The starting design was a 78-residue minibinder with three helices, set against an FHA domain-containing protein from Chloroflexota. All structures and binding effects described here were computed, not observed.

Target sequence: MTSEPRQRQTSLLGKPAAEIPEPNLHPSLTNPHLEPAPRYLLLQFGGPGKTVTTLSFEVKEKTLVGRSDVVANFMPDLDLTPFGGQIAGVSRKHANIIKREDGLYIEDLGSTNGSSLNQTPIEPDQLYPLRDGDEIELGRLKIVMRFVNDPR

Starting design: QEAYEFFEKFMKAFLEKFRKDFSEEERKEYKKAFREYYEEYYKKQKYHIEFNPDYDYTGYFEDMKEVLKKYIEVKKKQ

Predicted structure:
């Protein structure tokens, strides 16, 4: 059940059936500005108006984002530990970044401290589209995401 | 190679940050642990990352100190 009340949901779900949402998508929104998934995702760590440190990686079909746990011998696909993930409250299995045919998505995996997209909390186990320049917050760790074709 | 260079520079800055906090023996122990952690967990990753000397890594150093402390404790119990 979405939190957005309406007979037709907020997006006028009476649009042609060809736009039927995927089962995992947040059903309250229709967003015509989906961007194609990039070849590389550049993550920028740091505050507004400050020097940033960056990491980029080639986008795969599914990327598990979290922090490592040496006691459990656990390592996610994208480990935020070197970027303060533990003190920021990032879960070991915090979120997935998922590439689909129509773009790139984020899904919170029921993390302890939750996730936000552009300062708006996101629901766990729901896919939210990502765009170039979006800011995600995993626990208290803020990351600006840039869509790039060169890993620089 | 890029990730290796980042981690070596990060490690050197980490050890310098805690220079007055570590005994000679602790510094050697943390250096060894840092390199083992990299080999076990990060060597296989396909990250593109560069060390930025103008960035303030202090919070990341504190986080990594706790991670490495746990790593050392786990290895001693094995």
């Amino acid at each position: 059940m979405t939190s957005e009340p309406r007979q037709r949901q907020t997006s006028l779900l009476g649009k042609p059936a060809a736009e039927i949402p995927e089962p995992n998508l947040h059903p309250s929104l229709t967003n015509p500005h989906l961007e194609p998934a990039p070849r590389y995702l550049l993550l920028q760590f740091g505050g507004p108006g400050k020097t940033v440190t960056t990491l980029s990686f080639e986008v795969k079909e599914k990327t598990l984002v979290g922090r490592s746990d040496v006691v459990a011998n656990f390592m996610p696909d994208l480990d935020l530990t070197p970027f303060g993930g533990q003190i920021a409250g990032v879960s070991r299995k915090h979120a997935n970044i998922i590439k689909r045919e129509d773009g790139l998505y984020i899904e919170d995996l029921g993390s302890t401290n939750g996730s936000s997209l552009n300062q708006t909390p996101i629901e766990p186990d729901q896919l939210y589209p990502l765009r170039d320049g979006d800011e995600i917050e995993l626990g208290r760790l803020k990351i600006v995401m840039r869509f790039v074709n060169d890993p620089r | 190679q890029e990730a290796y260079e980042f981690f070596e520079k990060f490690m050197k800055a980490f050890l310098e940050k805690f220079r007055k906090d570590f005994s000679e023996e602790e510094r050697k122990e943390y250096k060894k642990a840092f390199r083992e952690y990299y080999e076990e967990y990060y060597k296989k990753q396909k990250y593109h990352i560069e060390f930025n000397p103008d960035y303030d890594y202090t919070g990341y150093f504190e986080d990594m100190k706790e991670v490495l402390k746990k790593y050392i404790e786990v290895k001693k119990k094995q």

The binder's second and third helices lay against the target's S68 to I87 stretch, which is mostly loop. Binder Y37, Y41 and Y42 met its earlier and middle parts, while binder Y60 and D63 covered its far end. The loop joining these helices followed the target's T53 to F57 strand, where binder H48 paired backbones with target S56.

## Trial 1: D63->E

With the starting design as the baseline, D63->E left predicted affinity about the same. Binder D63, in helix 3, hydrogen-bonded to the backbone of target G85, Q86 and I87. The longer glutamate kept the bonds to the last two, suggesting that either acid suited this helical turn. The mutation was not kept.

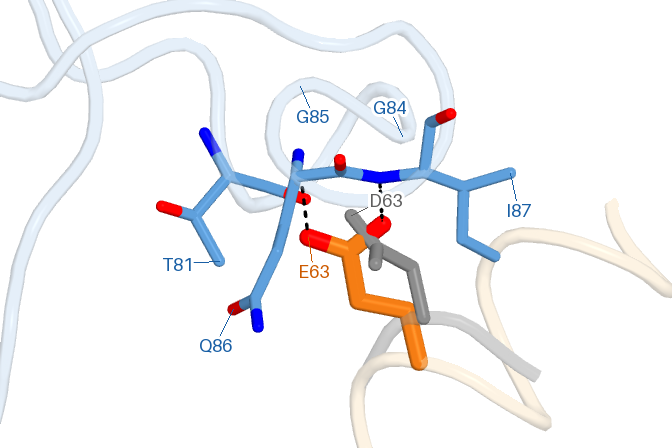
D63->E beside target T81 and G84 to I87, with the old side chain gray, the new one orange and target residues blue. Dashes in these pictures mark polar contacts in a single prediction; the description keeps to bonds found in a majority of the models.

## Trial 2: Q45->N

With Q45->N included, the binder was predicted to outbind the starting design. The loop glutamine had rested on target M75, whereas the shorter asparagine only grazed target D77. Binder Y37 now reached target M75, binder F10 met target P82, and binder E2 formed a salt bridge with target R152, though some other contacts were lost. The gain may have come from this resettling, and the mutation was carried forward.

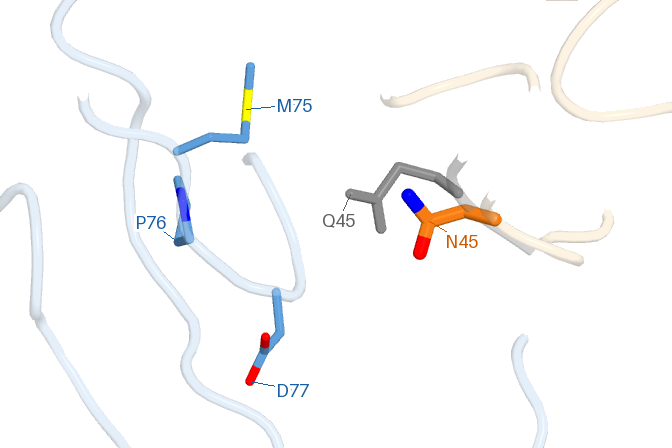
Q45->N with target M75, P76 and D77.

## Trial 3: K70->R

Next to the best design so far, the K70->R variant was predicted to bind far worse. Binder K70 had only brushed target V71 and Q86, yet the variant could not be placed reliably on the target. Such light contacts did not explain the cost of a mutation that preserved charge. Lysine stayed.

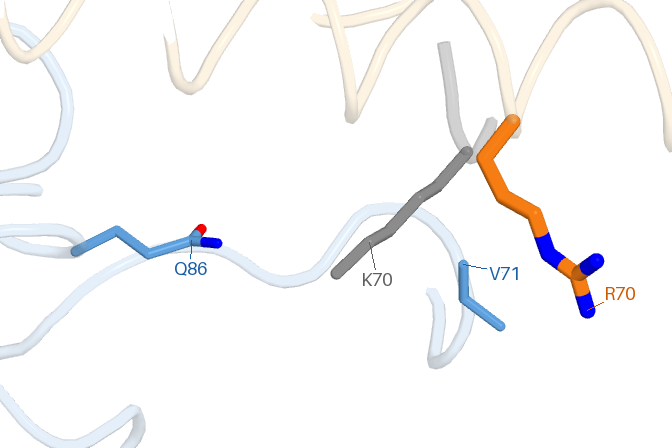
K70->R near target V71 and Q86.

## Trial 4: Y60->R + Y71->F

In the modelled complex, Y60->R + Y71->F was an affinity-reducing change. Binder Y60 had covered target P82 to G84 and bonded to the backbone of target F83, while binder Y71 touched target V70. No dependable arrangement emerged for the variant, which was dropped. A charge beside a nonpolar patch or the loss of a hydroxyl could have been responsible.

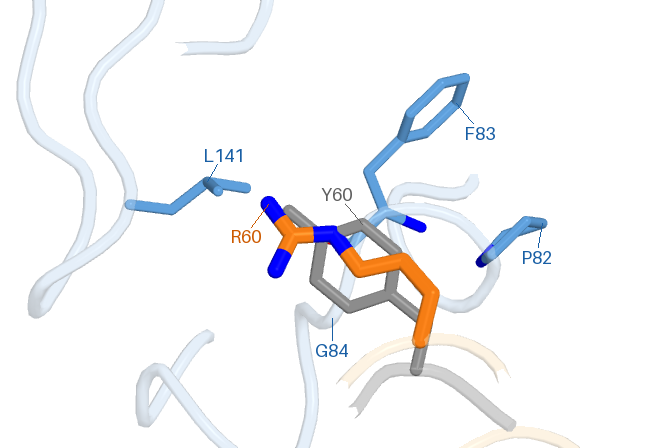
Y60->R with target P82, F83, G84 and L141.

## Trial 5: Y37->W + Y47->E

Relative to the best design so far, Y37->W + Y47->E sharply lowered computed affinity. Binder Y37 had lain against target S68, V70 and M75, and binder Y47 against the hydrophobic target residues L55, F57 and L78. The variant's position was uncertain, and it was discarded. Glutamate would plausibly suit that hydrophobic patch poorly, but its effect could not be separated from that of the bulkier tryptophan.

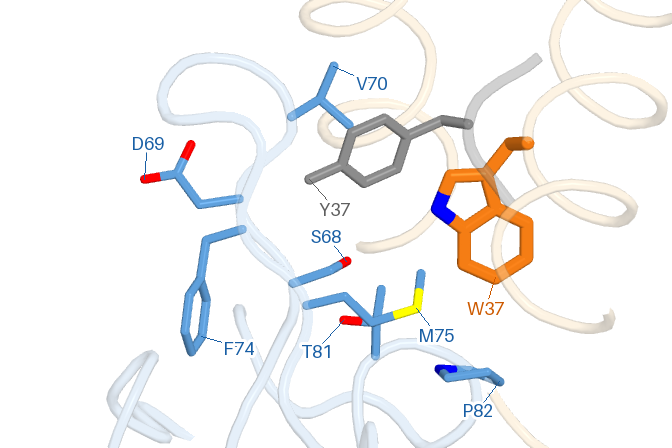
Y37->W among target residues including S68, V70 and M75.

## Trial 6: F10->W + N52->Q

Carrying F10->W + N52->Q, the binder was expected to fall far short of the best design so far. Binder F10 had touched target P82, and binder N52 had hydrogen-bonded to the backbone of target V52. Both replacements were larger versions of similar chemistry, so either might have spoiled a close fit, although no trustworthy complex was available to show it. Neither was kept.

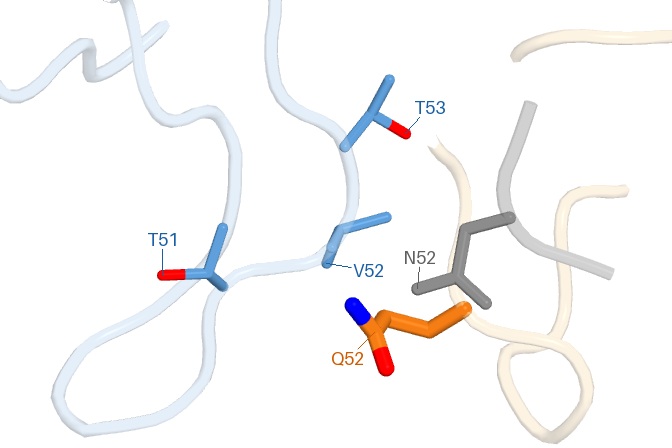
N52->Q beside target T51, V52 and T53.

## Trial 7: D54->E + M64->D

Compared with the best design so far, the D54->E + M64->D variant bound far worse in the prediction. Binder D54 and M64 had made only glancing contact with target T51 and T81, respectively, and the new contacts could not be established. Replacing a nonpolar helix residue with aspartate may have unsettled the binder itself, but that mutation was not tried alone. Both were set aside.

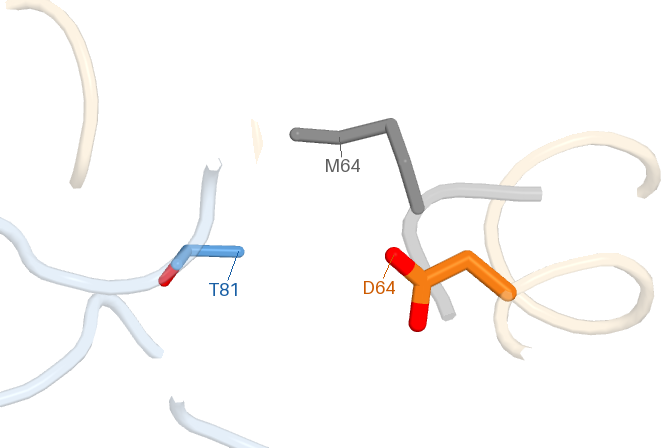
M64->D near target T81, with the variant laid onto the earlier design's pose.

## Trial 8: Y41->E

For the computed complex, Y41->E was a strongly affinity-reducing change. Binder Y41 had leaned on target M75 and D79 and bonded to the latter's backbone. The variant found no clear seat and was rejected. Glutamate probably failed because it removed a broad ring and brought negative charge toward target D77 and D79.

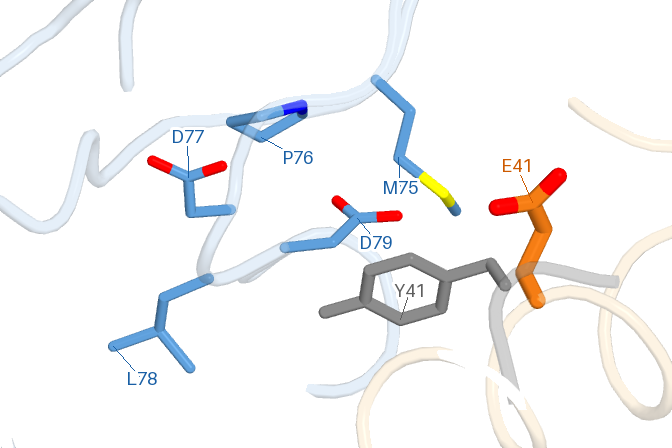
Y41->E beside target M75 to D79.

## Trial 9: I49->F

With the best design so far as the baseline, I49->F greatly lowered predicted affinity. Binder I49 had nestled against target L55 on the strand, whereas the variant had no well-defined placement. Since both side chains are hydrophobic, size or shape was the likelier problem. Isoleucine was retained.

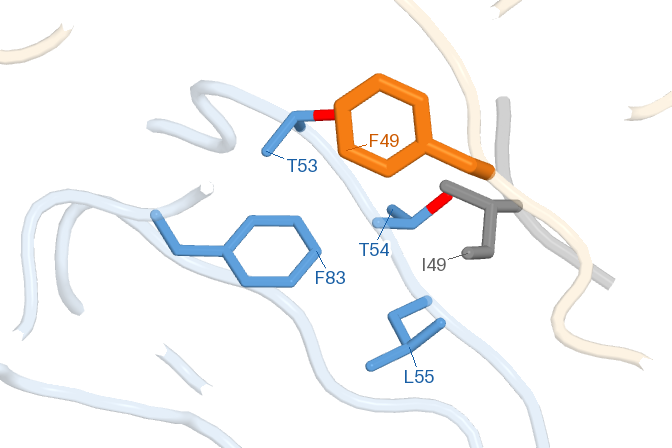
I49->F with target T53, T54, L55 and F83.

## Trial 10: Q1->S + Y41->W

With Q1->S + Y41->W included, the binder was expected to outbind the best design so far. Binder position 1 had no stable target contact before or after. Binder W41 kept the tyrosine's bond to the backbone of target D79 and exchanged contact with target M75 for L55, P82 and F83. A larger ring spanning these nonpolar residues was a plausible explanation, though neither mutation was isolated. Both were carried forward.

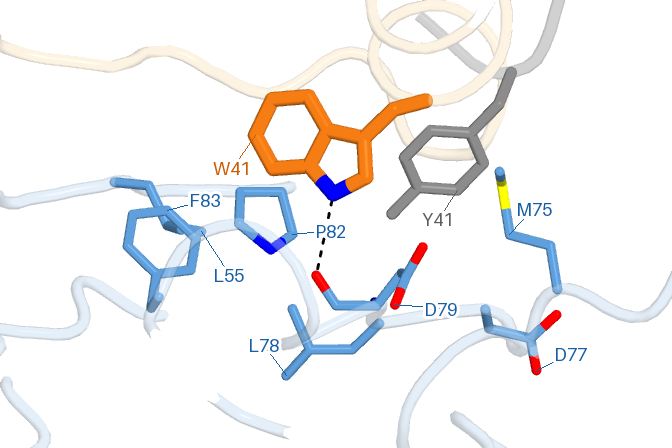
Y41->W among target residues including L55, M75, D79, P82 and F83.

## Trial 11: Y37->F + W41->E

Next to the best design so far, the Y37->F + W41->E variant was modelled as binding far worse. Lacking the hydroxyl, binder F37 lost the hydrogen bonds to target S68 and D79. Binder E41 gave up all the tryptophan's contacts and touched only target M75. The result echoed the glutamate of trial 8, leaving the phenylalanine's share unknown, and the pair was dropped.

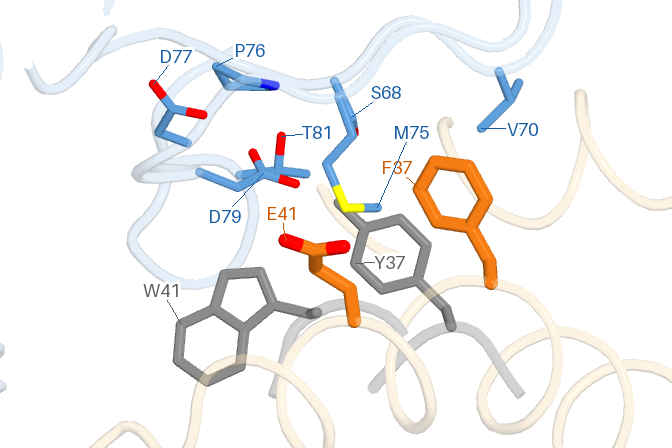
Y37->F + W41->E with target residues including S68, V70, M75 and D79.

## Trial 12: V67->P

In the predicted complex, V67->P was a severely affinity-reducing change. Binder V67 had sat against target T81, and the variant could not be positioned with any certainty. Proline lacks the backbone hydrogen that a helix needs for its internal bonds, so it probably distorted helix 3. It was not adopted.

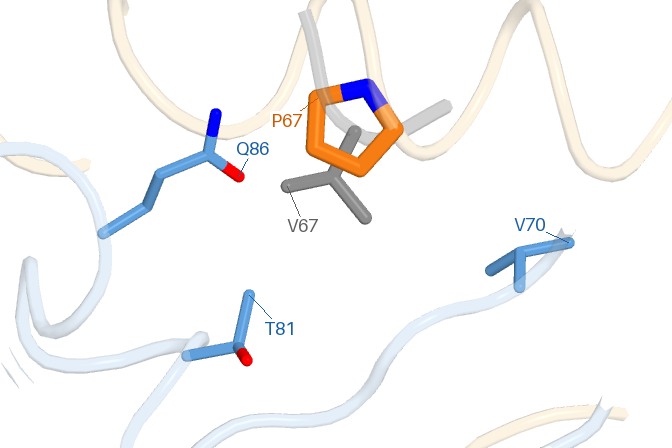
V67->P near target V70, T81 and Q86.

## Trial 13: K44->E

Against the best design so far, K44->E lowered computed affinity by a wide margin. Binder K44 had stretched along target M75, P76 and D77, bonding to the backbone of the first. Glutamate held no lasting contact with the target, consistent with repulsion from this acidic loop. Lysine remained.

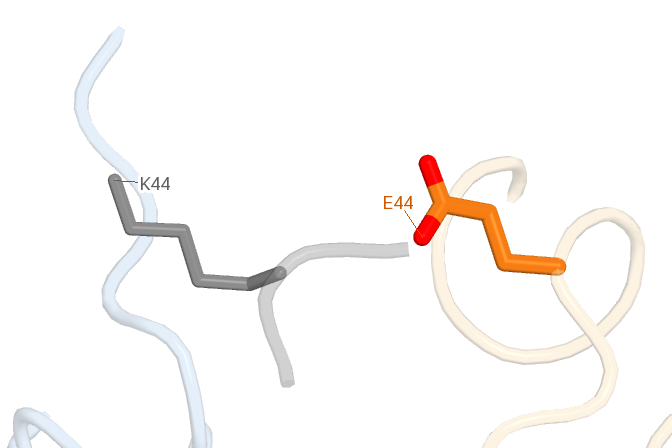
K44->E, with the old binder laid onto the new pose and no target residue close enough to draw.

## Trial 14: E50->H + Y55->V

With E50->H + Y55->V, the binder was predicted to underperform the best design so far. Binder position 50 kept its backbone pairing with target T54, and binder V55 touched target V52 as the tyrosine had. These unchanged contacts did not account for the decline. Neither mutation was kept.

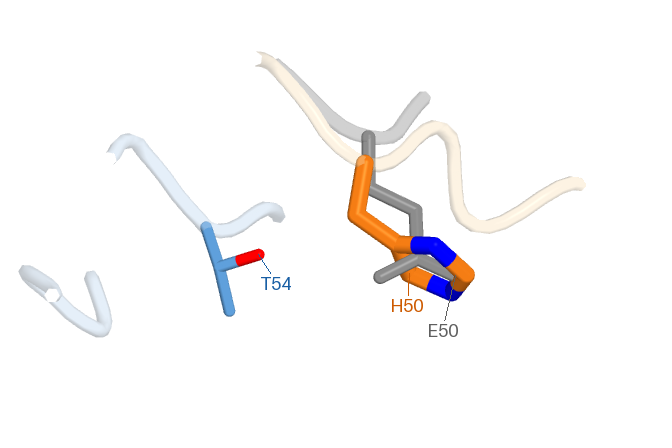
E50->H beside target T54.

## Trial 15: Y60->G

Compared with the best design so far, the Y60->G variant was predicted to bind better. Binder Y60 had pressed on target F83, while glycine only skimmed target T81 to G84. Binder F10, E40 and Y55 gained contacts with target P82, M75 and F45, respectively, although binder Y37 left target S68 and V70. Removing the ring may have let the surrounding surfaces close in, room that the arginine of trial 4 would not have offered. Glycine was carried forward.

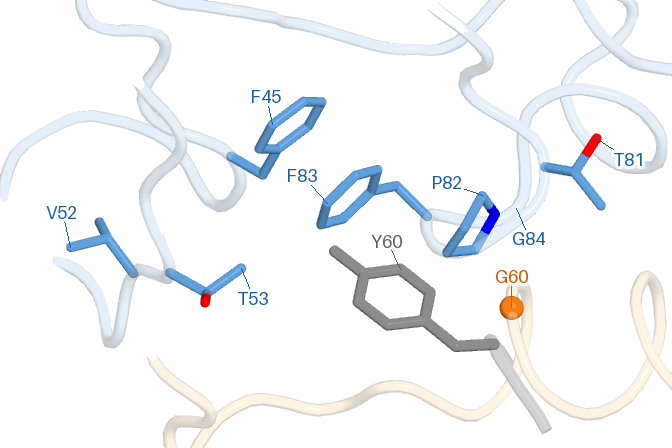
Y60->G with target F45, V52, T53 and T81 to G84.

## Trial 16: H48->R

For the modelled complex, H48->R was a roughly affinity-neutral change. Both residues paired backbones with target S56 and touched target P151. Arginine also reached target R152, while other contacts came and went. The backbone pairing, available to either residue, may have mattered more than the side chain. Histidine stayed.

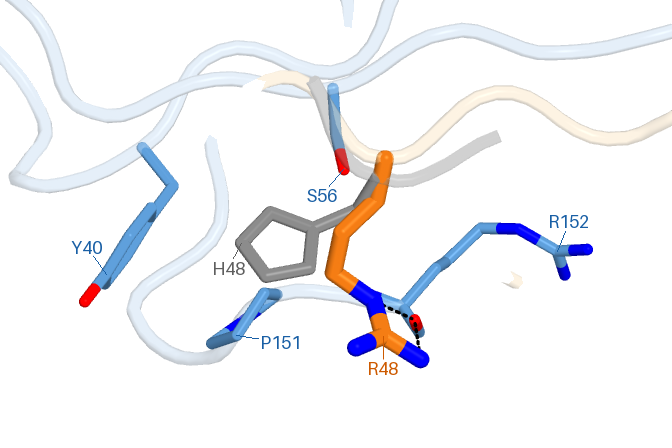
H48->R with target Y40, S56, P151 and R152.

## Trial 17: D63->S + V67->L

With the best design so far as the baseline, D63->S + V67->L raised predicted affinity. Binder S63 kept the aspartate's bonds to the backbone of target Q86 and I87 but lost the one to target G85. Binder V67 had by then only grazed the target, whereas the longer leucine settled against target S68, V70 and T81. Binder E62 and M64 also gained contacts with target I87 and T81, respectively. Fuller packing along helix 3 may have explained the gain, which belonged to the pair. Both were kept.

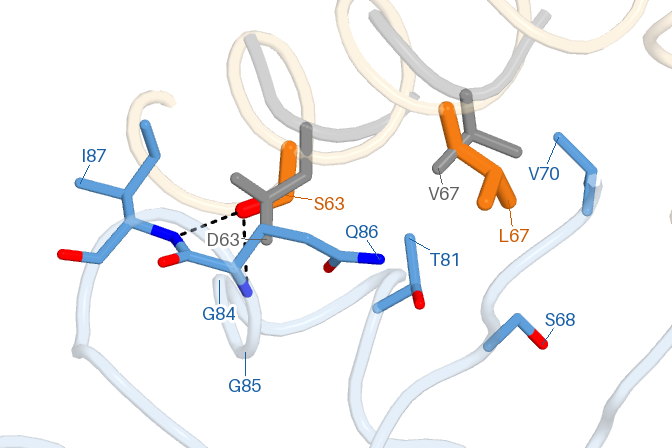
D63->S + V67->L with target S68, V70, T81 and G84 to I87.

## The final design and the target's preferences

The best design overall came from trial 17 and carried Q1->S + Y41->W + Q45->N + Y60->G + D63->S + V67->L. It was predicted to bind far better than the starting design, with a confidently modelled interface.

Final design: SEAYEFFEKFMKAFLEKFRKDFSEEERKEYKKAFREYYEEWYKKNKYHIEFNPDYDYTGGFESMKELLKKYIEVKKKQ

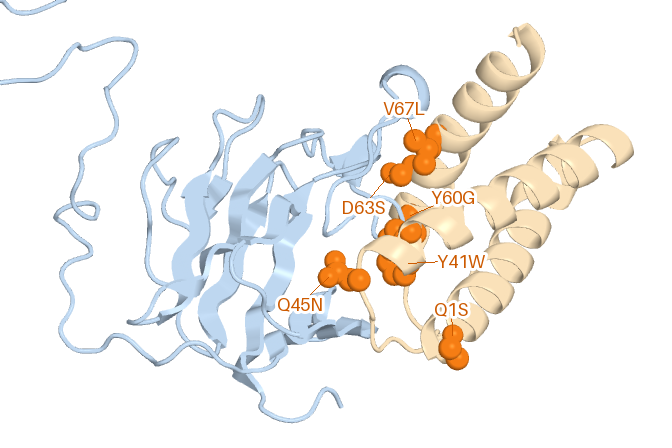
The whole final complex, with the target pale blue, the binder pale orange and side chains that differ from the start as orange spheres.

At the centre of the interface, the predictions favored a large aromatic at binder position 41, spanning target L55, M75, D79 and P82. Beside it, binder Y37 offered a hydrogen bond to target D79, and the positive binder K44 lay along the acidic loop. At the target's strand, the favored designs kept binder Y47 and the branched I49 against target L55, with backbone pairing from either histidine or arginine at binder position 48. In helix 3, the predictions favored glycine at 60 and, as a pair, a small hydrogen-bonding residue at 63 and leucine at 67. In the binder's loop, they preferred asparagine to glutamine at 45.

The predictions disfavored glutamate at binder positions 41 and 44, phenylalanine at 49, proline at 67 and, for unclear reasons, arginine at 70. Acids at binder positions 47 and 64 were also suspect, although each was tried only alongside another mutation.